Substitutions in a nanobody directed at a thiamine phosphate synthase/TenI domain

The target was a thiamine phosphate synthase/TenI domain-containing protein from a Gammaproteobacteria bacterium. Its binding site consisted mainly of loops, with adjoining portions of helix and strand. Nothing was measured in the laboratory: all structures were predicted, and each effect was judged from the computed interface.

Target sequence: MIRLIAIADLDFAESHDGWLSFISAVDAVGSGEVALQIRAHSLGEAEFEQAAAEARDVAKNTLLILNGSNWPTAERIATEFDYNGLHYPEHRISPGSNPGLARFAAVHSSEAAGRAEAAGIGSVIYSPVFDPSSGDGSGVGLGALARLCEATPLAVYALGGITGGRVGSCFAAGAAGVAVLGGLMRAVDPAQEVETLLAQ

Starting binder, a 113-residue nanobody (VHH): QVQLQESGGGLVQAGGSLRLSCAASGNISSIYNMGWYRQAPGKEREFVAAILLGVIIKYADSVKGRFTISRDNAKNTVYLQMNSLKPEDTAVYYCASGNLKYWGQGTQVTVSS

Folding the sequences together gives this model.
């Protein structure tokens, strides 16, 4: 069962090579409890397709989730390049056509989780749970996370402000796992940080 | 490189049960998602059941409540337990990877009335 979704965001990386190196480092852990979500919102369609193929080539062992926020063709790309899942932004929640792809949706409310369920989506990423380290916004908190996990049959992944000390609290609230972007992509040793997060 | 091998098909009376097996080998990332499909003579291949990411289970409406998909991760084997079989379930049953790139050879299931 996936307990950690490592978000590999090209726009967050210092360079294209840095992005691929991060993906490779996470893949080297070789854990079936880790998935990589491949995200590259700034790319045009042709470049996004190429990036998805590159990510698959670098990450041979890890479950891959394609973040399909920008087009109707994302399901084709995920299928063509051997991705295991497809991630939908909240405003694009819809029924899929390939029952062989695991589907994830971003949700910011229980109403959106209900729409995801009705669309046949099995997993949701609920954000933001905690305040960002900069203090620019506020999370919905562990109480809201617990209420969502209790109200939905879907697997819930907590995102937003997740640190090693907070992972256990997310599981205690009923989350199936956590999703992490900055805490992994900024880590000096991403593979070690993945193992540290999984040990919680 | 993924190889899929089905077994367990055969002839059974209506109301009976069969258990199909699909042994998978090869690239582990390509076999996290596995499914069963079937094709009756003169019909298009149709989805039966899938197990995704090792744990998420989906069924076609026509088999829900009668069929159970499961997985033995130690053996990389996916099972389809088929109960309360009907003549309409007669088909060649295929296991496939989630991306539909890799298919087994198929196993015949025949349900007599």
């Amino acid at each position: 069962m996936i307990r950690l979704i490592a978000i590999a965001d090209l726009d967050f990386a210092e360079s294209h090579d840095g992005w691929l190196s991060f993906i490779s480092a996470v893949d080297a852990v070789g854990s079936g409890e880790v998935a990589l979500q491949i995200r590259a919102h700034s790319l045009g369609e042709a470049e996004f397709e190429q990036a998805a193929a590159e990510a698959r080539d670098v990450a041979k062992n890890t479950l891959l989730i394609l973040n399909g926020s920008n087009w109707p063709t994302a399901e084709r790309i995920a299928t063509e390049f051997d991705y295991n899942g497809l991630h939908y932004p909240e405003h694009r929640i819809s029924p899929g056509s390939n029952p062989g792809l695991a589907r994830f949706a971003a949700v910011h409310s229980s109403e959106a989780a209900g729409r995801a369920e009705a669309a046949g989506i099995g997993s949701v990423i609920y954000s933001p749970v905690f305040d960002p380290s900069s203090g620019d916004g506020s999370g919905v908190g562990l109480g809201a996370l617990a209420r969502l996990c209790e109200a939905t049959p879907l697997a819930v992944y907590a995102l937003g402000g997740i640190t090693g000390g907070r992972v256990g609290s997310c599981f205690a609230a009923g989350a199936a796992g956590v999703a992490v972007l900055g805490g992994l992509m900024r880590a000096v040793d991403p593979a070690q940080e993945v193992e540290t997060l999984l040990a919680q | 490189q993924v190889q899929l091998q089905e077994s367990g098909g055969g002839l059974v009376q209506a109301g009976g049960s069969l258990r199909l097996s699909c042994a998978a080998s090869g690239n582990i990332s390509s076999i996290y998602n596995m499914g069963w499909y079937r094709q009756a003579p003169g019909k298009e291949r149709e989805f039966v059941a899938a197990i995704l990411l090792g744990v998420i289970i989906k069924y076609a409406d026509s088999v829900k409540g009668r069929f159970t998909i499961s997985r033995d991760n130690a053996k990389n084997t996916v099972y389809l337990q088929m109960n309360s079989l009907k003549p309409e379930d007669t088909a060649v049953y295929y296991c496939a990877s989630g991306n539909l790139k890799y298919w087994g050879q198929g196993t015949q299931v025949t349900v007599s009335s």

Numbering is sequential along each chain and follows no antibody scheme. All substitutions were made in the binder, and each trial was compared with the parent sequence, meaning the best design up to that point.

Trial 1. S30G+G98Y changed two residues at the margin of the interface: binder S30 in CDR1 grazed target D82, and binder G98 in CDR3 grazed target N98 and G100. The pair yielded a much looser predicted binder and was discarded. The variant could not be placed reliably on the target. A tyrosine ring may have been too large for the space around the glycine, although added flexibility in CDR1 could also have contributed.

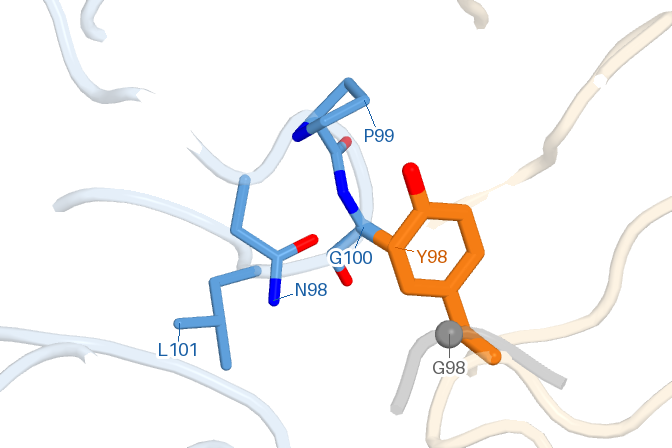
Binder G98Y near target N98, P99, G100 and L101, with the old residue gray, the new one orange and the target residues blue. Only one of the repeated predictions is pictured each time, with dashes for its possible hydrogen bonds; the text follows the consensus of the predictions, so the two can differ.

Trial 2. S30Y+N99D enlarged binder S30 and replaced binder N99 in CDR3, which lay against target D82 and hydrogen-bonded to it. The complex was predicted to be far looser than with the parent sequence, which was retained. No dependable binding geometry emerged. Aspartate lacks the amide donor of asparagine and would put a negative charge beside target D82, a plausible cause that could not be separated from the tyrosine.

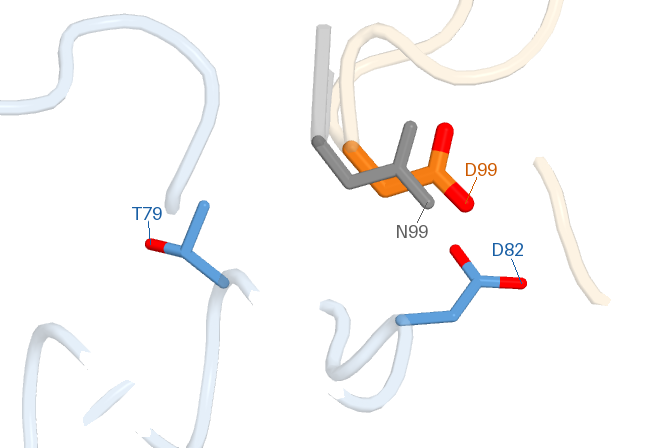
Binder N99D beside target T79 and D82.

Trial 3. Y32H+L52M altered binder Y32 in CDR1, which rested on target L63, and binder L52 in CDR2, which rested on target G100 and A102. For predicted binding, the pair was very harmful, and it was dropped. The new contacts could not be established. A smaller, more polar ring and a more flexible aliphatic chain may each have covered these nonpolar surfaces less well.

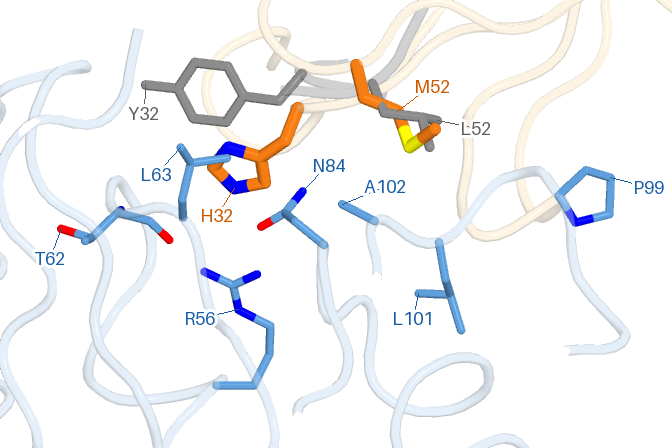
Binder Y32H+L52M overlaid on the parent complex, near target L63, N84, P99 and A102.

Trial 4. L52V+N99R shortened the binder leucine on target G100 and A102 and replaced the binder asparagine bonded to target D82. Predicted binding deteriorated sharply, leaving the parent sequence unchanged. The variant had no well-defined position on the target. Arginine can pair with aspartate, but it may have been too long here, or valine too short to reach the surface that leucine covered.

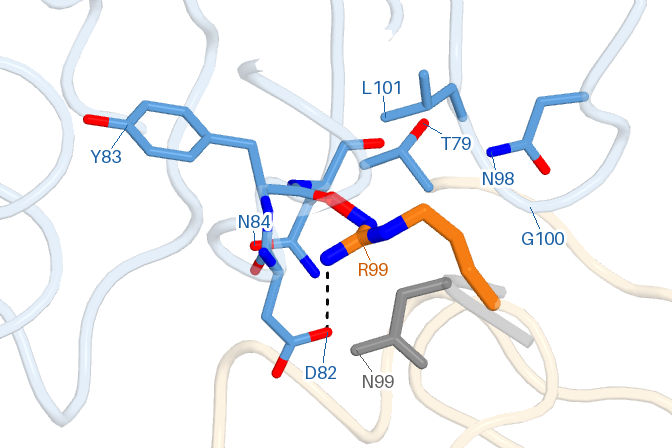
Binder N99R among target T79, D82, Y83, N84 and N98.

Trial 5. S29D+L52Y again changed the binder leucine on target G100 and A102, together with binder S29 in CDR1. This serine touched target N61, hydrogen-bonded to the backbone of target K60, and bonded through its own backbone to target N84. The computed effect on binding was strongly detrimental, and neither substitution was kept. With no trustworthy model of the complex, crowding by tyrosine and the cost of burying an aspartate remained conjectures.

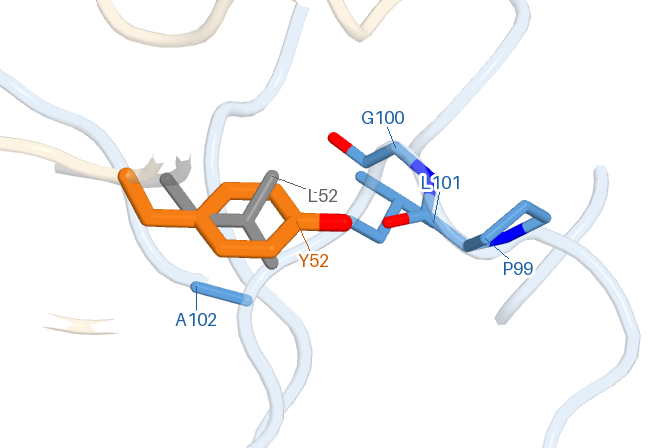
Binder L52Y overlaid on the parent complex, beside target P99, G100, L101 and A102.

Trial 6. S29M+G98R put long side chains in place of binder S29, which contacted target K60, N61 and N84, and binder G98, which skimmed target N98 and G100. This gave a far looser binder in the prediction and was set aside. No reliable arrangement of the two proteins was found. As in trial 1, binder position 98 may have lacked room for a large residue, so the result said little about methionine itself.

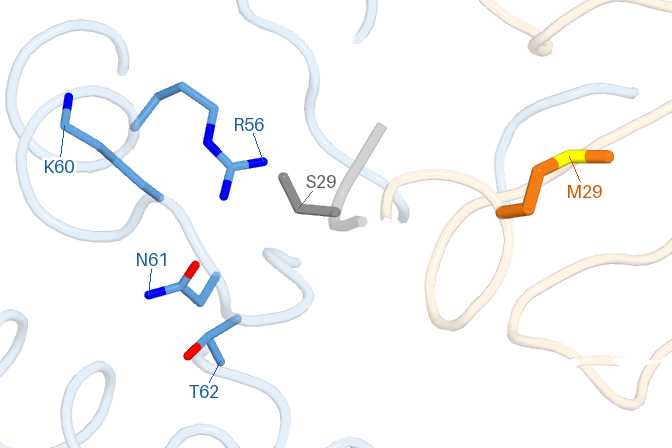
Binder S29M superimposed on the parent complex, near target R56, K60, N61 and T62.

Trial 7. S29L+G54L replaced the binder serine bonded to the target K60 backbone and binder G54 in CDR2, which had no persistent target contact. The modelled complex was tighter, and the variant became the parent sequence. Binder L29 gave up the bond to target K60 but spread across target N61, T62 and L63, keeping its backbone bond to target N84. Binder N33 ceased to pack against target N84. Because binder L54 also made no lasting contact, broader nonpolar packing at position 29 was the likelier explanation, although neither leucine was tested alone.

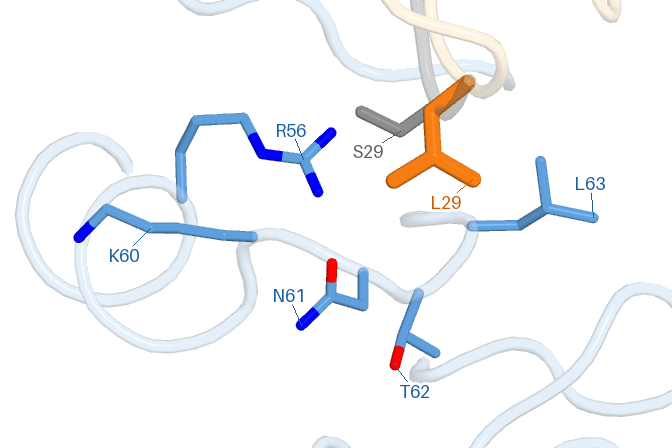
Binder S29L with target R56, K60, N61, T62 and L63.

Trial 8. N99G+K101R changed two CDR3 partners of target D82. Binder N99 hydrogen-bonded to it, while binder K101 lay against it in a salt bridge and also bonded to the target E80 backbone. The pair was highly beneficial for predicted binding and was carried forward. Binder R101 reproduced the lysine's contacts, and the backbone of binder G99 hydrogen-bonded to target T79 and N98. In addition, binder L100 settled on target N98 and G100, and binder Y102 bonded to target D82. Glycine, with no side chain and greater backbone freedom, may have let the loop lie closer to the target.

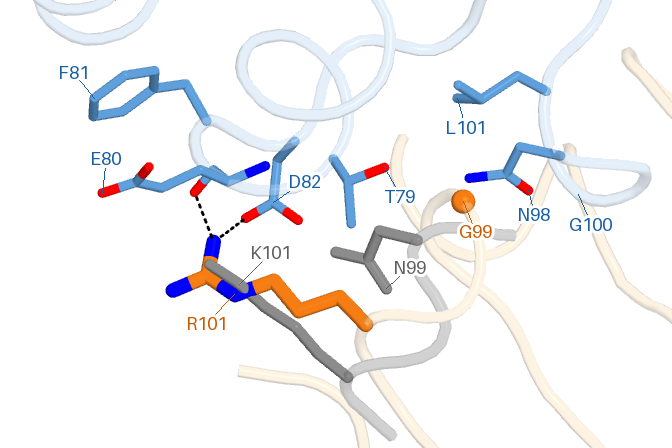
Binder N99G+K101R with target T79, E80, D82, N98 and G100.

Trial 9. N33R+R101H replaced binder N33 in CDR1, which hydrogen-bonded to the backbones of target N84 and G100, and binder R101, which engaged target E80 and D82. Binding was predicted to deteriorate greatly, so the parent sequence stood. The variant's placement was too uncertain to assign contacts. Histidine, being short and mostly neutral, would probably forfeit the salt bridge, and arginine would be unlikely to match the compact bonding geometry of asparagine.

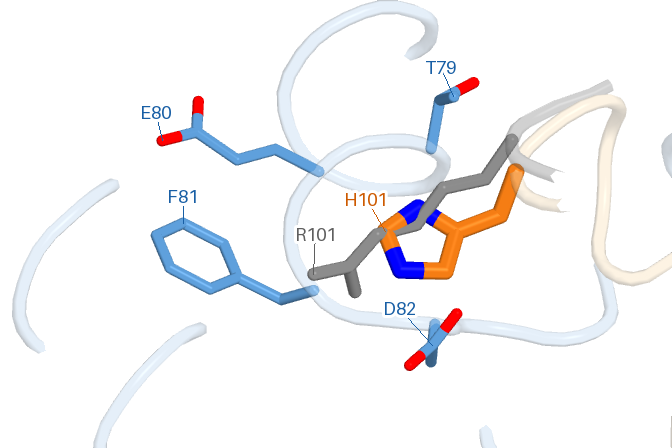
Binder R101H overlaid on the parent complex, beside target T79, E80, F81 and D82.

Trial 10. S30P+R101K changed binder S30, still only brushing target D82, and returned binder R101, the partner of target E80 and D82, to lysine. The predicted effect on binding was favorable, and both substitutions entered the parent sequence. Binder P30 now pressed against target D82. Binder K101 preserved the salt bridge and the bond to the target E80 backbone, and also rested on target T79. Either added contact could have helped, and proline may also have stiffened CDR1 in a suitable shape.

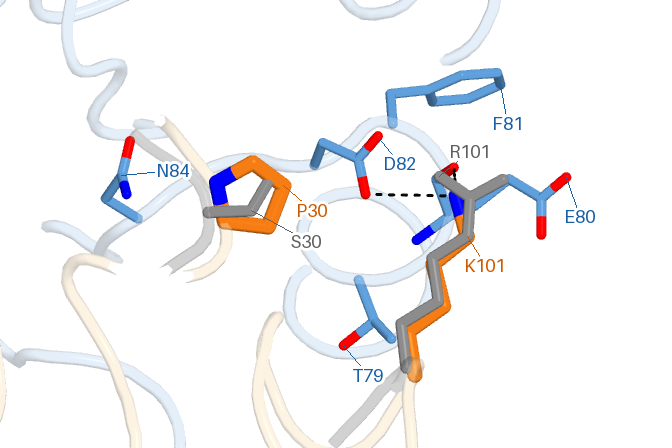
Binder S30P+R101K with target T79, E80, F81, D82 and N84.

Trial 11. L29T+P30Y replaced binder L29, lying along target N61, T62 and L63, and binder P30, lying on target D82. The pair yielded a much looser modelled binder and was not kept. Binder T29 hydrogen-bonded to target R56 and touched target K60 and N61, but left T62 and L63. Binder Y30 met target R56 and D82, and binder Y32 and N33 gained contacts. In CDR3, however, binder G99 and K101 lost their hold on target T79 and E80. The new CDR1 contacts apparently came at the expense of nonpolar packing and the seating of CDR3.

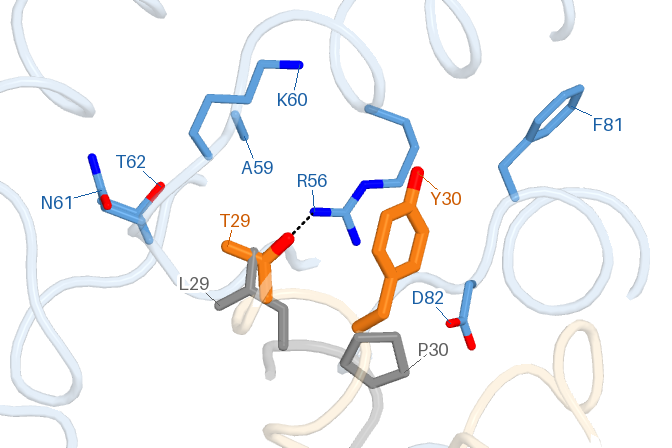
Binder L29T+P30Y with target R56, K60, N61, T62 and D82.

Trial 12. L52G+G99T removed the binder side chain covering target G100 and A102 and added one to binder G99, whose backbone bonded to target T79 and N98. The complex was expected to be far looser than with the parent sequence, which remained in place. No credible binding mode was obtained. Glycine could have left a gap under CDR2, while branched threonine could have held CDR3 away from its partners.

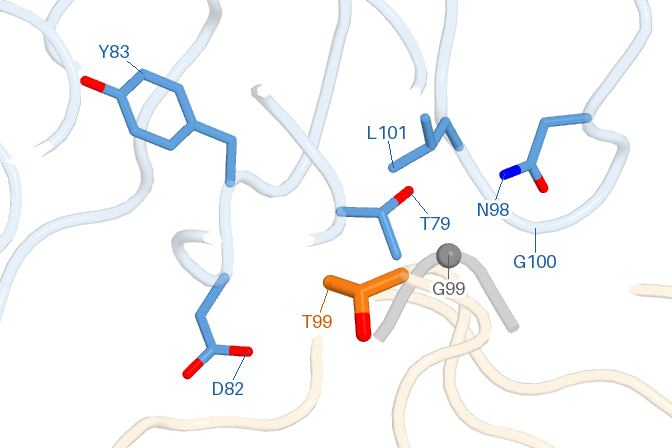
Binder G99T superimposed on the parent complex, near target T79, D82, Y83 and N98.

Trial 13. G98I+G99S gave side chains to binder G98, which by now just reached target T79, and binder G99, bonded to target T79 and N98. This was very harmful to computed binding and was discarded. The binder shifted, with its I98 against target D82 and its S99 touching target T79 and bonding to the target Y83 backbone. Although binder N33 and L53 gained contacts, binder L29 lost those with target T62 and N84, and binder K58 lost its bond to the target G120 backbone. Extra bulk in CDR3 thus seemed to disturb the other loops as well.

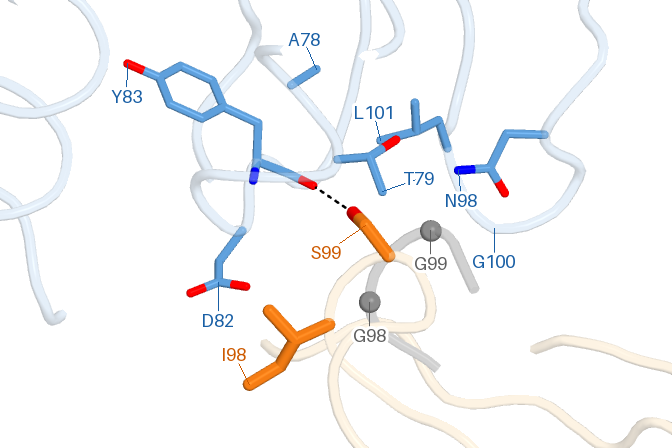
Binder G98I+G99S with target T79, D82, Y83, N98 and G100.

Trial 14. Y32P+L52R replaced the binder tyrosine on target L63 and the binder leucine on target G100 and A102. Modelled binding deteriorated severely, and the parent sequence was retained. The complex was too uncertain to interpret directly. Proline would remove the aromatic surface and might distort CDR1, while arginine would bring a charge onto a nonpolar patch.

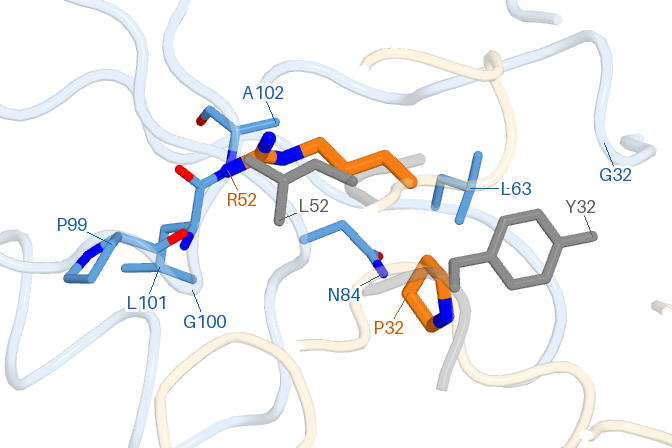
Binder Y32P+L52R overlaid on the parent complex, near target G32, L63, N84, G100 and A102.

Trial 15. L52A+L100M changed two binder leucines that met target G100, with L52 also covering target A102 and L100 also covering target N98. The effect on predicted binding was strongly detrimental, and the pair was dropped. Binder A52 only grazed target L63 and N84, and binder M100 only grazed target N98. Binder N33 regained packing on target N84, but hydrogen bonds from binder K58 to target G120 and from binder G99 to target T79 disappeared. Loss of packing around target G100 probably loosened the surrounding interface.

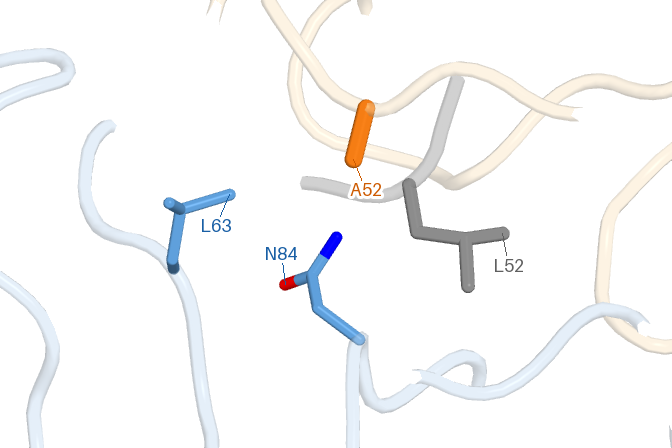
Binder L52A near target L63 and N84, with the parent binder overlaid on the variant complex.

Trial 16. L29I+L100N replaced binder L29, on target N61, T62 and L63, and binder L100, on target N98 and G100. The pair yielded a tighter predicted binder, which became the parent sequence. Binder I29 kept the leucine's contacts, including the backbone bond to target N84, while binder N100 hydrogen-bonded to target N98. An amide may have suited that polar neighbor better than leucine did, although a subtly better fit of isoleucine could not be excluded.

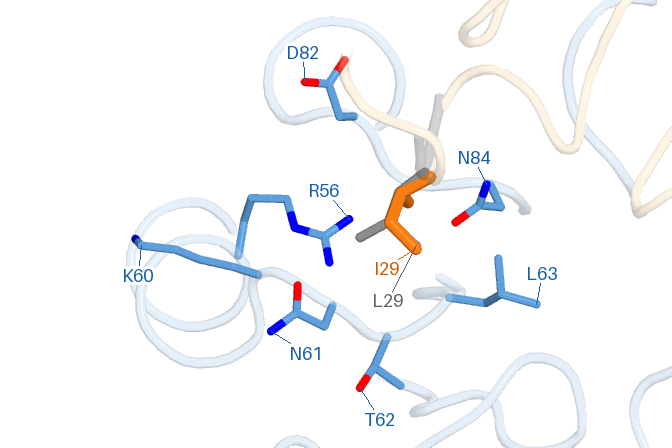
Binder L29I with target N61, T62, L63 and N84.

Trial 17. I29N+K101L put a polar residue in place of binder I29, on target N61, T62 and L63, and a nonpolar one in place of binder K101, which engaged target T79, E80 and D82. The computed complex was far looser, and neither substitution was kept. Binder N29 scarcely reached target K60 and N61, and binder L101 touched target D82 without a salt bridge. Binder Y32 and N33 gained contacts, but binder L53 left target I2, and binder G99 and Y102 lost their bonds to target T79 and D82, respectively. Lost nonpolar packing and lost charge pairing were both plausible causes.

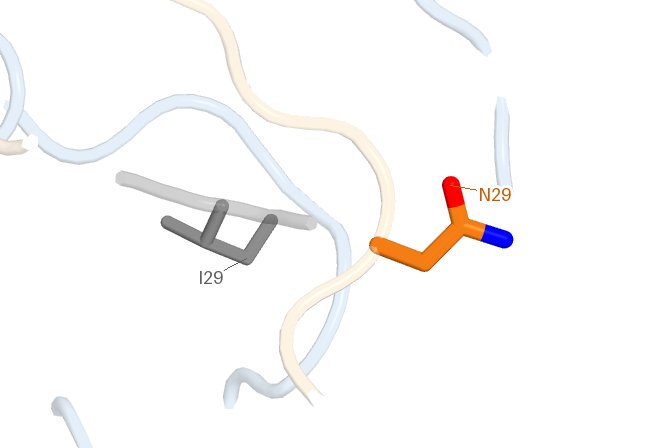
Binder I29N, with the parent binder overlaid on the variant complex and no target residue near enough to be drawn.

The best design overall came from trial 16. It differed from the start by S29I+S30P+G54L+N99G+L100N and was predicted to bind far better, with a confidently modelled interface.

Final sequence: QVQLQESGGGLVQAGGSLRLSCAASGNIIPIYNMGWYRQAPGKEREFVAAILLLVIIKYADSVKGRFTISRDNAKNTVYLQMNSLKPEDTAVYYCASGGNKYWGQGTQVTVSS

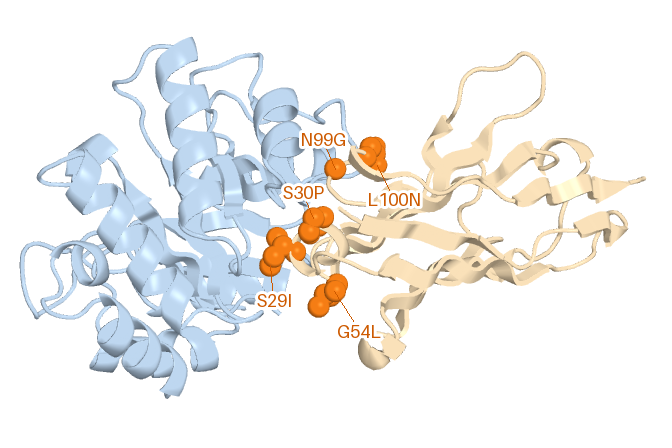
The whole final complex, with the target pale blue, the binder pale orange and side chains that differ from the start as orange spheres.

Because substitutions were always paired, preferences at single positions were inferences. In CDR1, the predictions favored leucine or isoleucine at binder position 29 against target N61, T62 and L63, and proline at 30 against target D82. They also favored keeping binder Y32 on target L63 and binder N33 bonded to the target backbone. In CDR2, they favored leucine at 52 over target G100 and A102, since every variant replacing it fared far worse. Binder Y37 and F47 on target P99, L53 on target I2, A102 and F104, and V55 on target M1 supplied further packing but were never varied.

In CDR3, the predictions favored glycines at binder positions 98 and 99, asparagine at 100 facing target N98, and lysine or arginine at 101 paired with target D82, supported by binder Y102. They argued against polar residues at 29, tyrosine at 30, added bulk at 98 or 99, and loss of the positive charge at 101, even when such variants gained contacts elsewhere.